# An antibody Fv against a TPR repeat protein of Orientia tsutsugamushi

The starting design was an antibody Fv set against the helices of a TPR repeat family protein from Orientia tsutsugamushi, possibly one domain of the full protein.

Target: MLLIDNYDIAIKHKPDLAEAYMNKGVALRKLGQHQEAIKKFNLAIKYQPGFAEAYMNKGDTLKQLGQREKAIKNFELAIKYNPGLIAPYISNVLKKLEMQ

Starting design: VH: QVQLQESGPGLVKPSETLSLTCSVSGGSVSAYSSTWIRQPPGKGLEWVGYIYPSGLINYNPSLKSRITISVAPSKNHFSLELTSMTAADTAVYYCARFDIEDGIYTRYWGQGTLVTVSS VL: DIVMTQSPVSLPVTPGEPASISCNSSQSLSDDVDDIYFDWYLQKPGQSPKLMIYLVSNRYFGVPDRFSGSGSGTDFTLKISRVEAEDVGVYYCMQDDQSPYTFGPGTRVDIK

In silico complex, binder last:
Amino acid sequence: MLLIDNYDIAIKHKPDLAEAYMNKGVALRKLGQHQEAIKKFNLAIKYQPGFAEAYMNKGDTLKQLGQREKAIKNFELAIKYNPGLIAPYISNVLKKLEMQ
Amino acid sequence: QVQLQESGPGLVKPSETLSLTCSVSGGSVSAYSSTWIRQPPGKGLEWVGYIYPSGLINYNPSLKSRITISVAPSKNHFSLELTSMTAADTAVYYCARFDIEDGIYTRYWGQGTLVTVSS
Amino acid sequence: DIVMTQSPVSLPVTPGEPASISCNSSQSLSDDVDDIYFDWYLQKPGQSPKLMIYLVSNRYFGVPDRFSGSGSGTDFTLKISRVEAEDVGVYYCMQDDQSPYTFGPGTRVDIK
Repeated sequence: MLLIDNYDIAIKHKPDLAEAYMNKGVALRKLGQHQEAIKKFNLAIKYQPGFAEAYMNKGDTLKQLGQREKAIKNFELAIKYNPGLIAPYISNVLKKLEMQ
Repeated sequence: QVQLQESGPGLVKPSETLSLTCSVSGGSVSAYSSTWIRQPPGKGLEWVGYIYPSGLINYNPSLKSRITISVAPSKNHFSLELTSMTAADTAVYYCARFDIEDGIYTRYWGQGTLVTVSS
Repeated sequence: DIVMTQSPVSLPVTPGEPASISCNSSQSLSDDVDDIYFDWYLQKPGQSPKLMIYLVSNRYFGVPDRFSGSGSGTDFTLKISRVEAEDVGVYYCMQDDQSPYTFGPGTRVDIK
């Protein structure tokens, strides 16, 4: 019972697993498998809810699928969790989406 | 415990500009989206628009040319200006924040302020 | 713009009985592998709307488990398994899946 609980806690907070899912999502997107890529980005976010790169990659994929409002939501979350590292790219993308 | 409170005039003359302020406490106005929603008396809810911390704005097309939404981060406020008011703009105005906190979807609303357009 | 419609307009209920409210969108809300941004709100007289259900089927914190949401595409449903007096008010559906955000016209739930 206590051992299972500790295992569940460890699975829940696995940054290396989140990064692996994010990398799988990127690879799937490059193959044009956008829906599957989003599933992997969602798993990355599940295991690391503040994973700014996963939100950015998900936003990019949603933009390619024409899901404008959902893309904006994810890009804004990427800025929320890492404003300095990602902001120039995302700011340019958001400006273009706003014009649409 | 995020709390939002609307403030501004309750009475506006026709053709004048409405200015409302939303004060945010228990959290940052820059945490996520800042939104305005209104409800004419006895009628349904109408989304007015939002602003994100990035500065990205999106306004209801039916009102677009008359809306300005802005943020004052130093005061932890955000604001609505609606120009050329008419009787059709009489409504309760709500400020709201649509947010996600630690993966949890949240919605914070102010209590609303009635704005009447009357000569 | 996505037009949201609701039925019934008014729903008189007997306490302890189930209730069901329908909401339809004029266009399919996105149901690819990502979330559908669709909410249910309850507004009691003199109060601001209170979030009840988000992302179609998730109960917000503090919402009793007698409330459930379901749906996809254009058809969405809110169910109350056993109506209580505190459930009286106007229920609004809302989508923020696409801009502009739009609300349904409301369903008034009253005790008979």

Numbering is sequential along each chain, and residues without a heavy-chain or light-chain label belong to the target. All structures and effects were computed rather than determined by experiment.

The light chain met K58, K70 and K73 with aspartates. The heavy chain lay against I72, E76 and L94 and reached K80, while a tyrosine from each chain hydrogen-bonded to E69. Each mutant was built from and compared with the template, the best design up to that point.

## Heavy-chain Y50→M and light-chain D96→Q

Heavy-chain Y50 packed against E69 and hydrogen-bonded to it; light-chain D96 made a salt bridge and a backbone hydrogen bond with K73. The modeled complex suggested that the pair of changes loosened binding. Methionine found no steady partner, and glutamine kept only the backbone bond. Heavy-chain Y52 gained a bond to E69, apparently too little compensation.

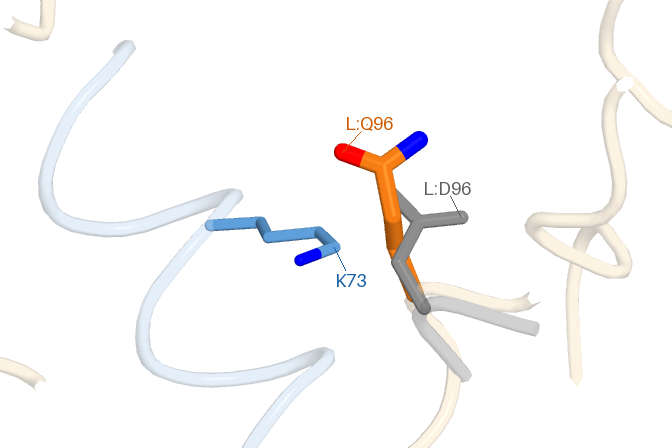
Light-chain D96→Q beside K73, with the old side chain gray, the new one orange and target residues blue. In every panel, a dashed line is a polar contact in that particular model; a bond that most other predictions lack is treated as absent in the text.

## Heavy-chain G103→S and light-chain Y101→S

Heavy-chain G103 grazed P49, and light-chain Y101 hydrogen-bonded to both E69 and K73. These changes were predicted to make the Fv bind much worse. The heavy-chain serine remained peripheral, while the light-chain serine, probably too short to span the two charges, had no steady contact. Heavy-chain Y50 also lost E69.

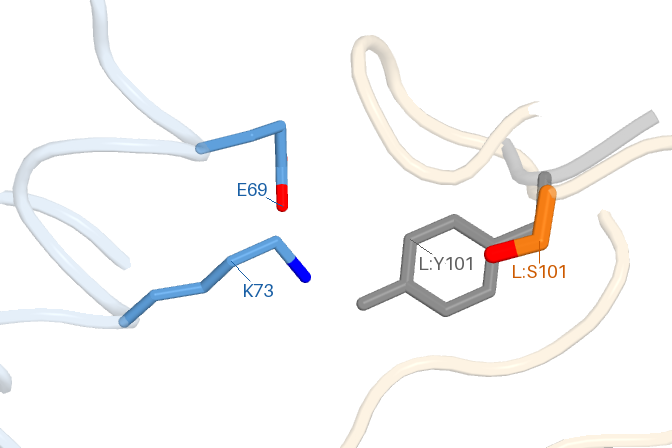
Light-chain Y101→S with target E69 and K73.

## Heavy-chain Y50→S and light-chain Y37→L

Heavy-chain Y50 bonded to E69, and light-chain Y37 rested against K70 and K73. The computed effect was a large reduction in binding. Leucine preserved the packing on both lysines, but serine lost E69, suggesting that a hydroxyl is of little use there without sufficient reach.

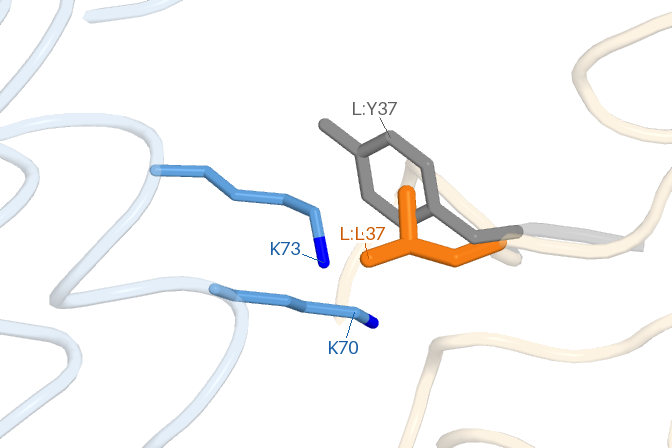
Light-chain Y37→L with target K70 and K73.

## Heavy-chain S54→A and D102→E

Heavy-chain S54 hydrogen-bonded to E76, whereas heavy-chain D102 only brushed P49 and Y81. Predicted affinity fell far below the template's, and the mutant could not be placed reliably. Removing the hydroxyl that served E76 was a plausible cause, though the longer acid may have contributed.

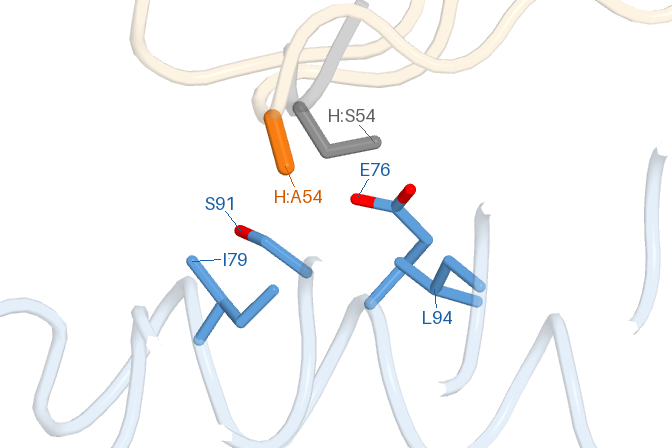
Heavy-chain S54→A with target E76, I79, S91 and L94.

## Heavy-chain Y50→H and light-chain Y37→T

This mutant replaced the heavy-chain tyrosine bonded to E69 and the light-chain tyrosine lying against K70 and K73. It was modeled as the stronger binder and became the template.

Both new residues made only marginal contact. However, heavy-chain Y52 gained a hydrogen bond to E69 and packing on K73, and heavy-chain S54 added a backbone bond to E76, while heavy-chain Y32 lost its contacts. Smaller side chains may have let CDR-H2 settle differently. Similar shifts had occurred in weaker mutants, so the contacts explained the gain only in part.

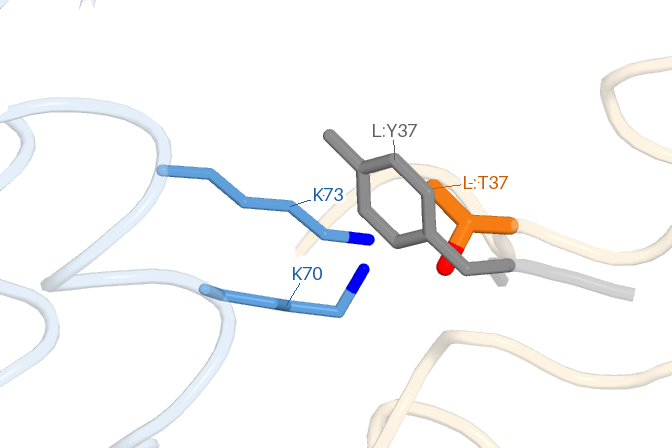
Light-chain Y37→T with target K70 and K73.

## Heavy-chain D102→S and light-chain S99→Y

Both original residues were at the margin, heavy-chain D102 near P49 and Y81, and light-chain S99 near R68 and E69. The model suggested that the changes greatly loosened binding. Tyrosine gained packing and a hydrogen bond with E69, but heavy-chain N58 lost its bond to R68 and heavy-chain E101 its salt bridge with K80. The added bulk may have displaced useful neighbors.

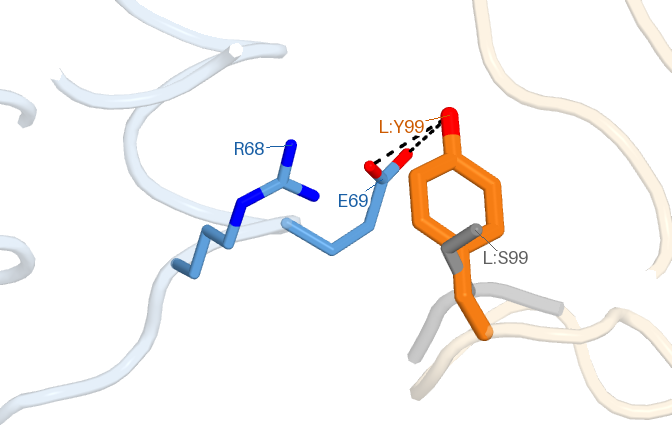
Light-chain S99→Y with target R68 and E69.

## Heavy-chain S54→K and light-chain S99→D

Heavy-chain S54 held E76 through both backbone and side chain; light-chain S99 skimmed R68 and E69. With these changes the Fv was expected to bind much worse, and no dependable pose emerged. Although lysine complements glutamate in charge, it was probably too long for the serine's place, and the new aspartate may have repelled E69.

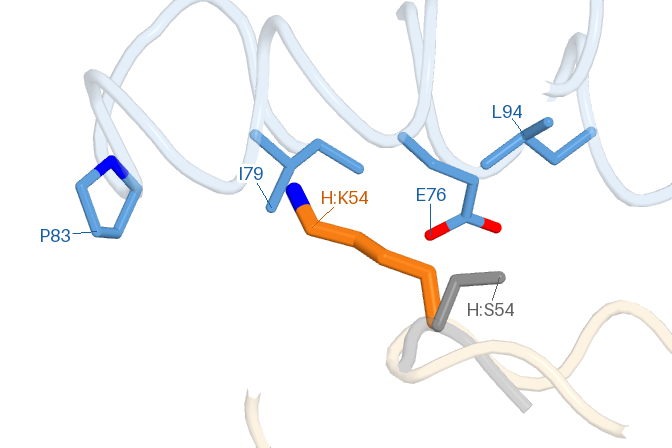
Heavy-chain S54→K laid onto the earlier design's pose, with target E76, I79, P83 and L94.

## Light-chain S30→Y and D32→E

In the template, light-chain S30 lightly touched Q67 and K70, and light-chain D32 lightly touched Q35. The changes reduced predicted binding. Both larger residues packed against those same partners, but light-chain V33 moved from L65 and Q67 toward I38, K39 and N42, and light-chain D34 left I38. CDR-L1 seemed to have traded contacts unfavorably.

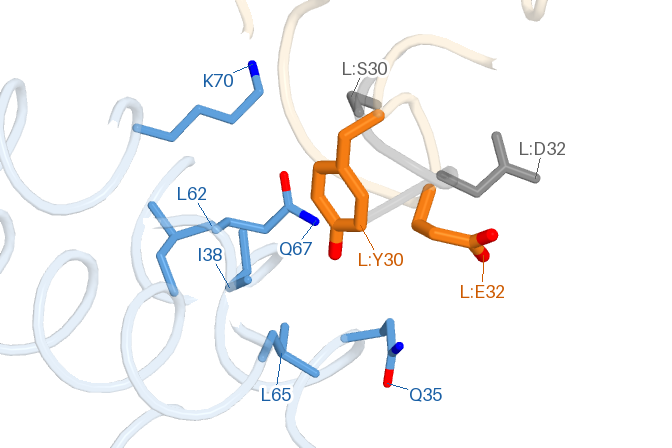
Light-chain S30→Y and D32→E with target Q35, I38, L62, L65, Q67 and K70.

## Heavy-chain L56→N and light-chain D96→Y

Heavy-chain L56 packed against I72, L94 and E98, and light-chain D96 paired with K73. Computed affinity decreased sharply. Asparagine made only glancing contacts, and heavy-chain I57 lost its backbone bond to E98; tyrosine retained just the backbone bond to K73. A polar amide was probably a poor substitute against the hydrophobic I72 and L94.

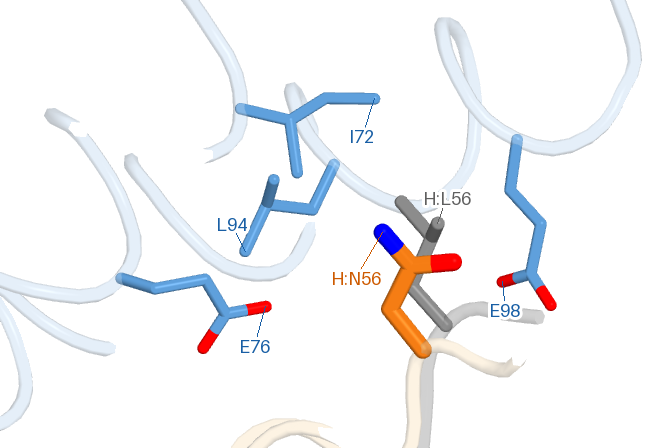
Heavy-chain L56→N with target I72, E76, L94 and E98.

## Heavy-chain E101→G and light-chain D96→N

Each original residue formed a salt bridge, heavy-chain E101 with K80 and light-chain D96 with K73. The mutant was predicted to be the stronger binder and became the template.

Both bridges disappeared, although asparagine kept the backbone bond to K73. Heavy-chain V29 gained a backbone bond to K80, heavy-chain H50 bonded to E69, and heavy-chain I100 packed on K73. In this design heavy-chain D102 also engaged L77, K80 and Y81. Glycine may have freed CDR-H3 to fit more closely, but neither change was tested alone.

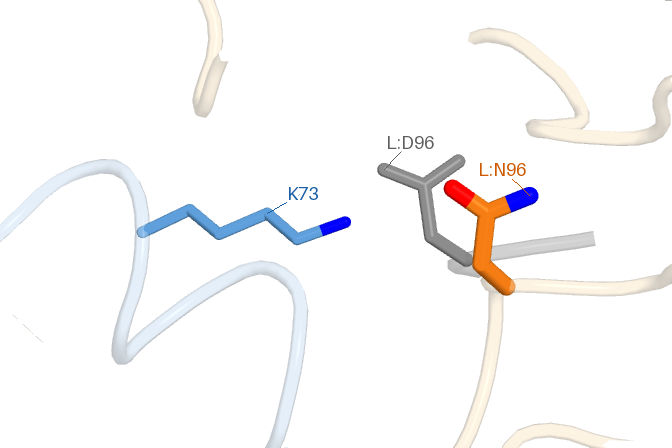
Light-chain D96→N with target K73.

## Heavy-chain S54→G and light-chain Y101→K

Heavy-chain S54 bonded twice to E76, and light-chain Y101 linked E69 and K73. Modeling suggested far looser binding and gave no trustworthy placement. Glycine removed a hydroxyl, while lysine removed a ring and would bring positive charge near K73. Either could have been responsible.

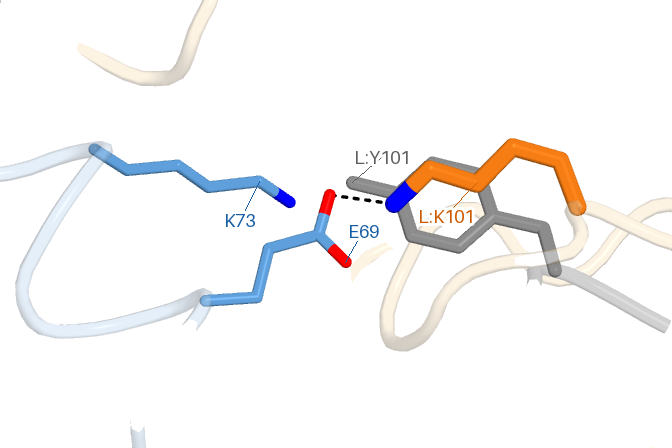
Light-chain Y101→K with target E69 and K73.

## Heavy-chain L56→I and G101→S

Heavy-chain L56 lay on I72, L94 and E98, and heavy-chain G101 just touched Y55 and L77. These modest changes were predicted to make binding much worse. Isoleucine kept all three partners, yet heavy-chain V29 lost K80, heavy-chain H50 lost its bond to E69, and heavy-chain D102 no longer packed on L77. Serine may have disturbed a loop shape that glycine allowed, although isoleucine's branching could also have mattered.

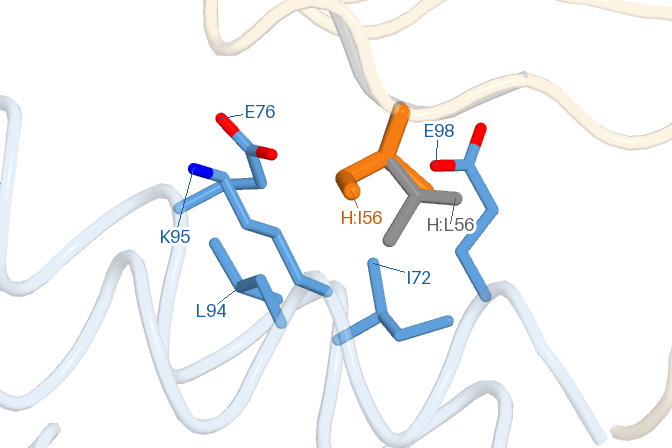
Heavy-chain L56→I with target I72, E76, L94, K95 and E98.

## Heavy-chain Y52→N and G101→A

Heavy-chain Y52 hydrogen-bonded to E69 and covered E69, I72, K73 and E76; heavy-chain G101 lay close to Y55 and L77. The modeled effect was a steep reduction in binding, with the pose left uncertain. Asparagine could hardly cover the same stretch of helix, and alanine may have restricted CDR-H3.

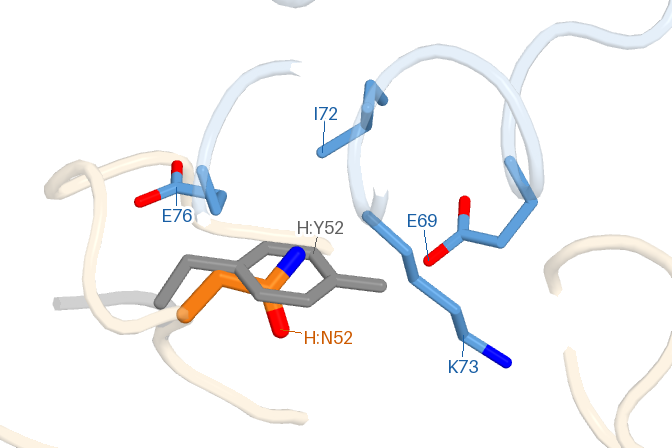
Heavy-chain Y52→N laid onto the earlier design's pose, with target E69, I72, K73 and E76.

## Heavy-chain A31→D and light-chain D97→N

Heavy-chain A31 grazed L77 and K80, and light-chain D97 formed a salt bridge with K70. Predicted affinity decreased relative to the template. The new aspartate paired with K80, but the asparagine gave up the bridge to K70, and heavy-chain V29 lost its bond to K80. The new ion pair apparently did not repay these losses.

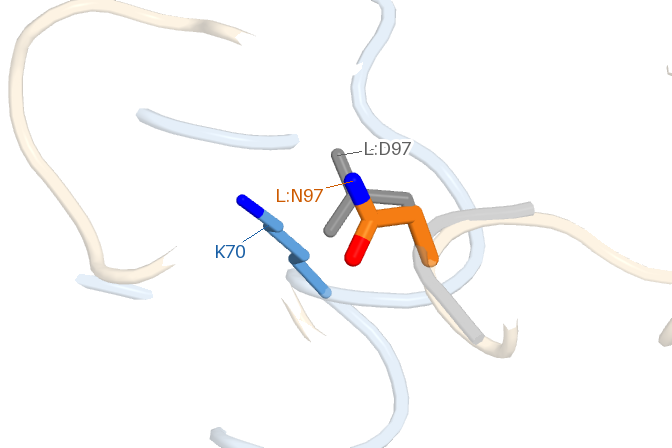
Light-chain D97→N with target K70.

## Heavy-chain L56→D and I100→F

Heavy-chain L56 packed on I72, L94 and E98, and heavy-chain I100 on K73, E76 and L77. The mutant was computed to be much the weaker binder, without a well-defined pose. Aspartate would put negative charge on a hydrophobic patch flanked by glutamates, and phenylalanine may have been too bulky.

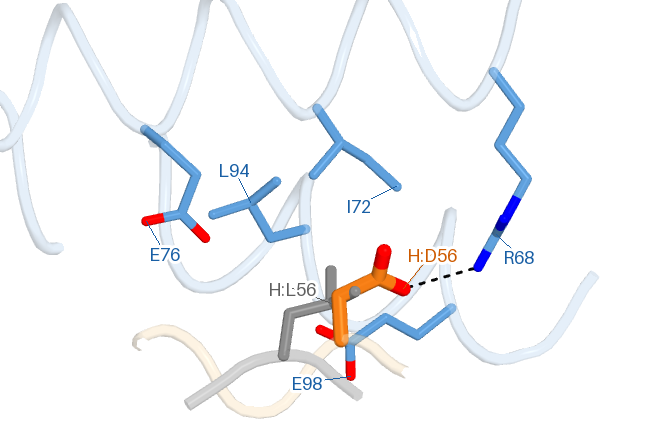
Heavy-chain L56→D with target R68, I72, E76, L94 and E98.

## Heavy-chain D102→L and light-chain D97→I

Heavy-chain D102 paired with K80, hydrogen-bonded to Y81 and packed on L77 and Y81; light-chain D97 paired with K70. The model suggested greatly loosened binding and could not settle the mutant on the target. Both lysines would have lost an acidic partner, which hydrocarbon side chains could not replace.

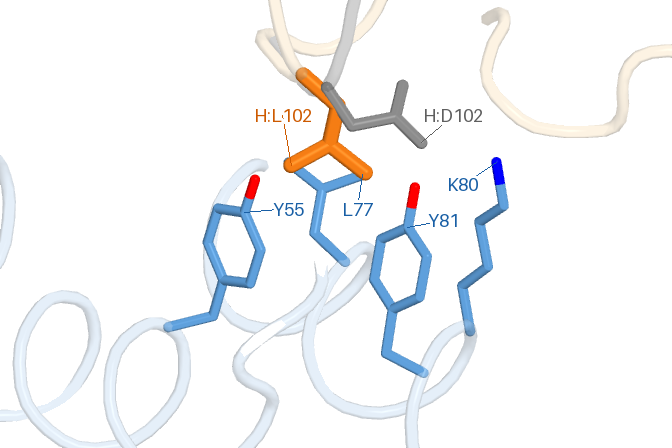
Heavy-chain D102→L laid onto the earlier design's pose, with target Y55, L77, K80 and Y81.

## Heavy-chain P53→M and D102→Y

Heavy-chain P53 scarcely met E76, while heavy-chain D102 engaged L77, K80 and Y81. The changes were predicted to make the Fv bind far worse. Methionine added little contact, and tyrosine packed on I45 and K46 instead of the aspartate's partners. The loss of those partners probably mattered, as might the loss of proline's rigidity.

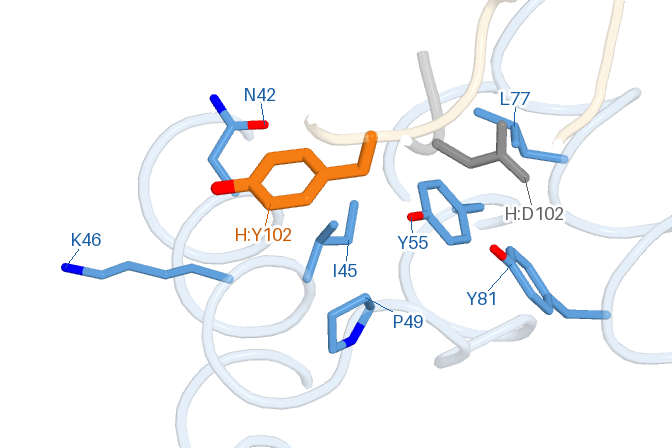
Heavy-chain D102→Y with target N42, I45, K46, P49, Y55, L77 and Y81.

## The resulting design

The best design carried heavy-chain Y50→H and E101→G with light-chain Y37→T and D96→N. It was predicted to bind far better than the starting design, through a confidently modeled interface.

Final design: VH: QVQLQESGPGLVKPSETLSLTCSVSGGSVSAYSSTWIRQPPGKGLEWVGHIYPSGLINYNPSLKSRITISVAPSKNHFSLELTSMTAADTAVYYCARFDIGDGIYTRYWGQGTLVTVSS VL: DIVMTQSPVSLPVTPGEPASISCNSSQSLSDDVDDITFDWYLQKPGQSPKLMIYLVSNRYFGVPDRFSGSGSGTDFTLKISRVEAEDVGVYYCMQNDQSPYTFGPGTRVDIK

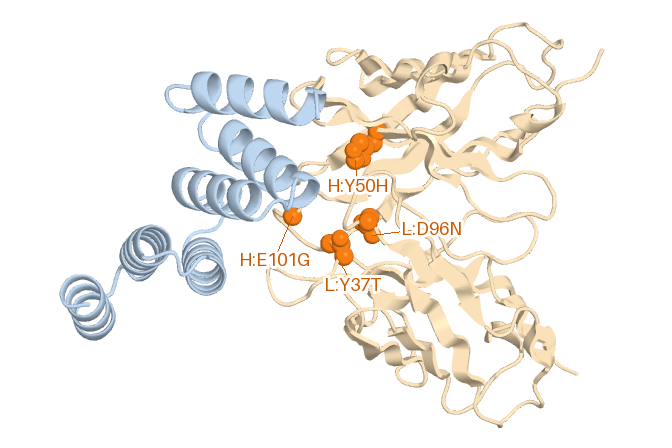
The final complex, with the target pale blue, the binder pale orange and side chains that differ from the start as orange spheres.

## What the target asks of a binder

Because changes came in pairs, preferences at single positions remain inferences. The predictions favored a binder centered on the helical face from E69 to Y81. Tyrosines at heavy-chain 52 and light-chain 101 supplied both packing and hydrogen bonds around E69 and K73, supported by heavy-chain H50. E76 favored a small hydrogen-bond donor, heavy-chain S54. Aliphatic residues suited the flanking surfaces, with heavy-chain L56 on I72 and L94 and heavy-chain I100 on L77.

Aspartates were favored at light-chain 97, facing K70, and heavy-chain 102, facing K80 and Y81. Not every lysine needed a salt bridge, however: neutral light-chain N96 sufficed at K73, and glycine was preferred at heavy-chain 101.

The predictions argued against shortening the two central tyrosines, replacing heavy-chain S54, making heavy-chain 56 polar, or enlarging marginal residues merely to add contacts.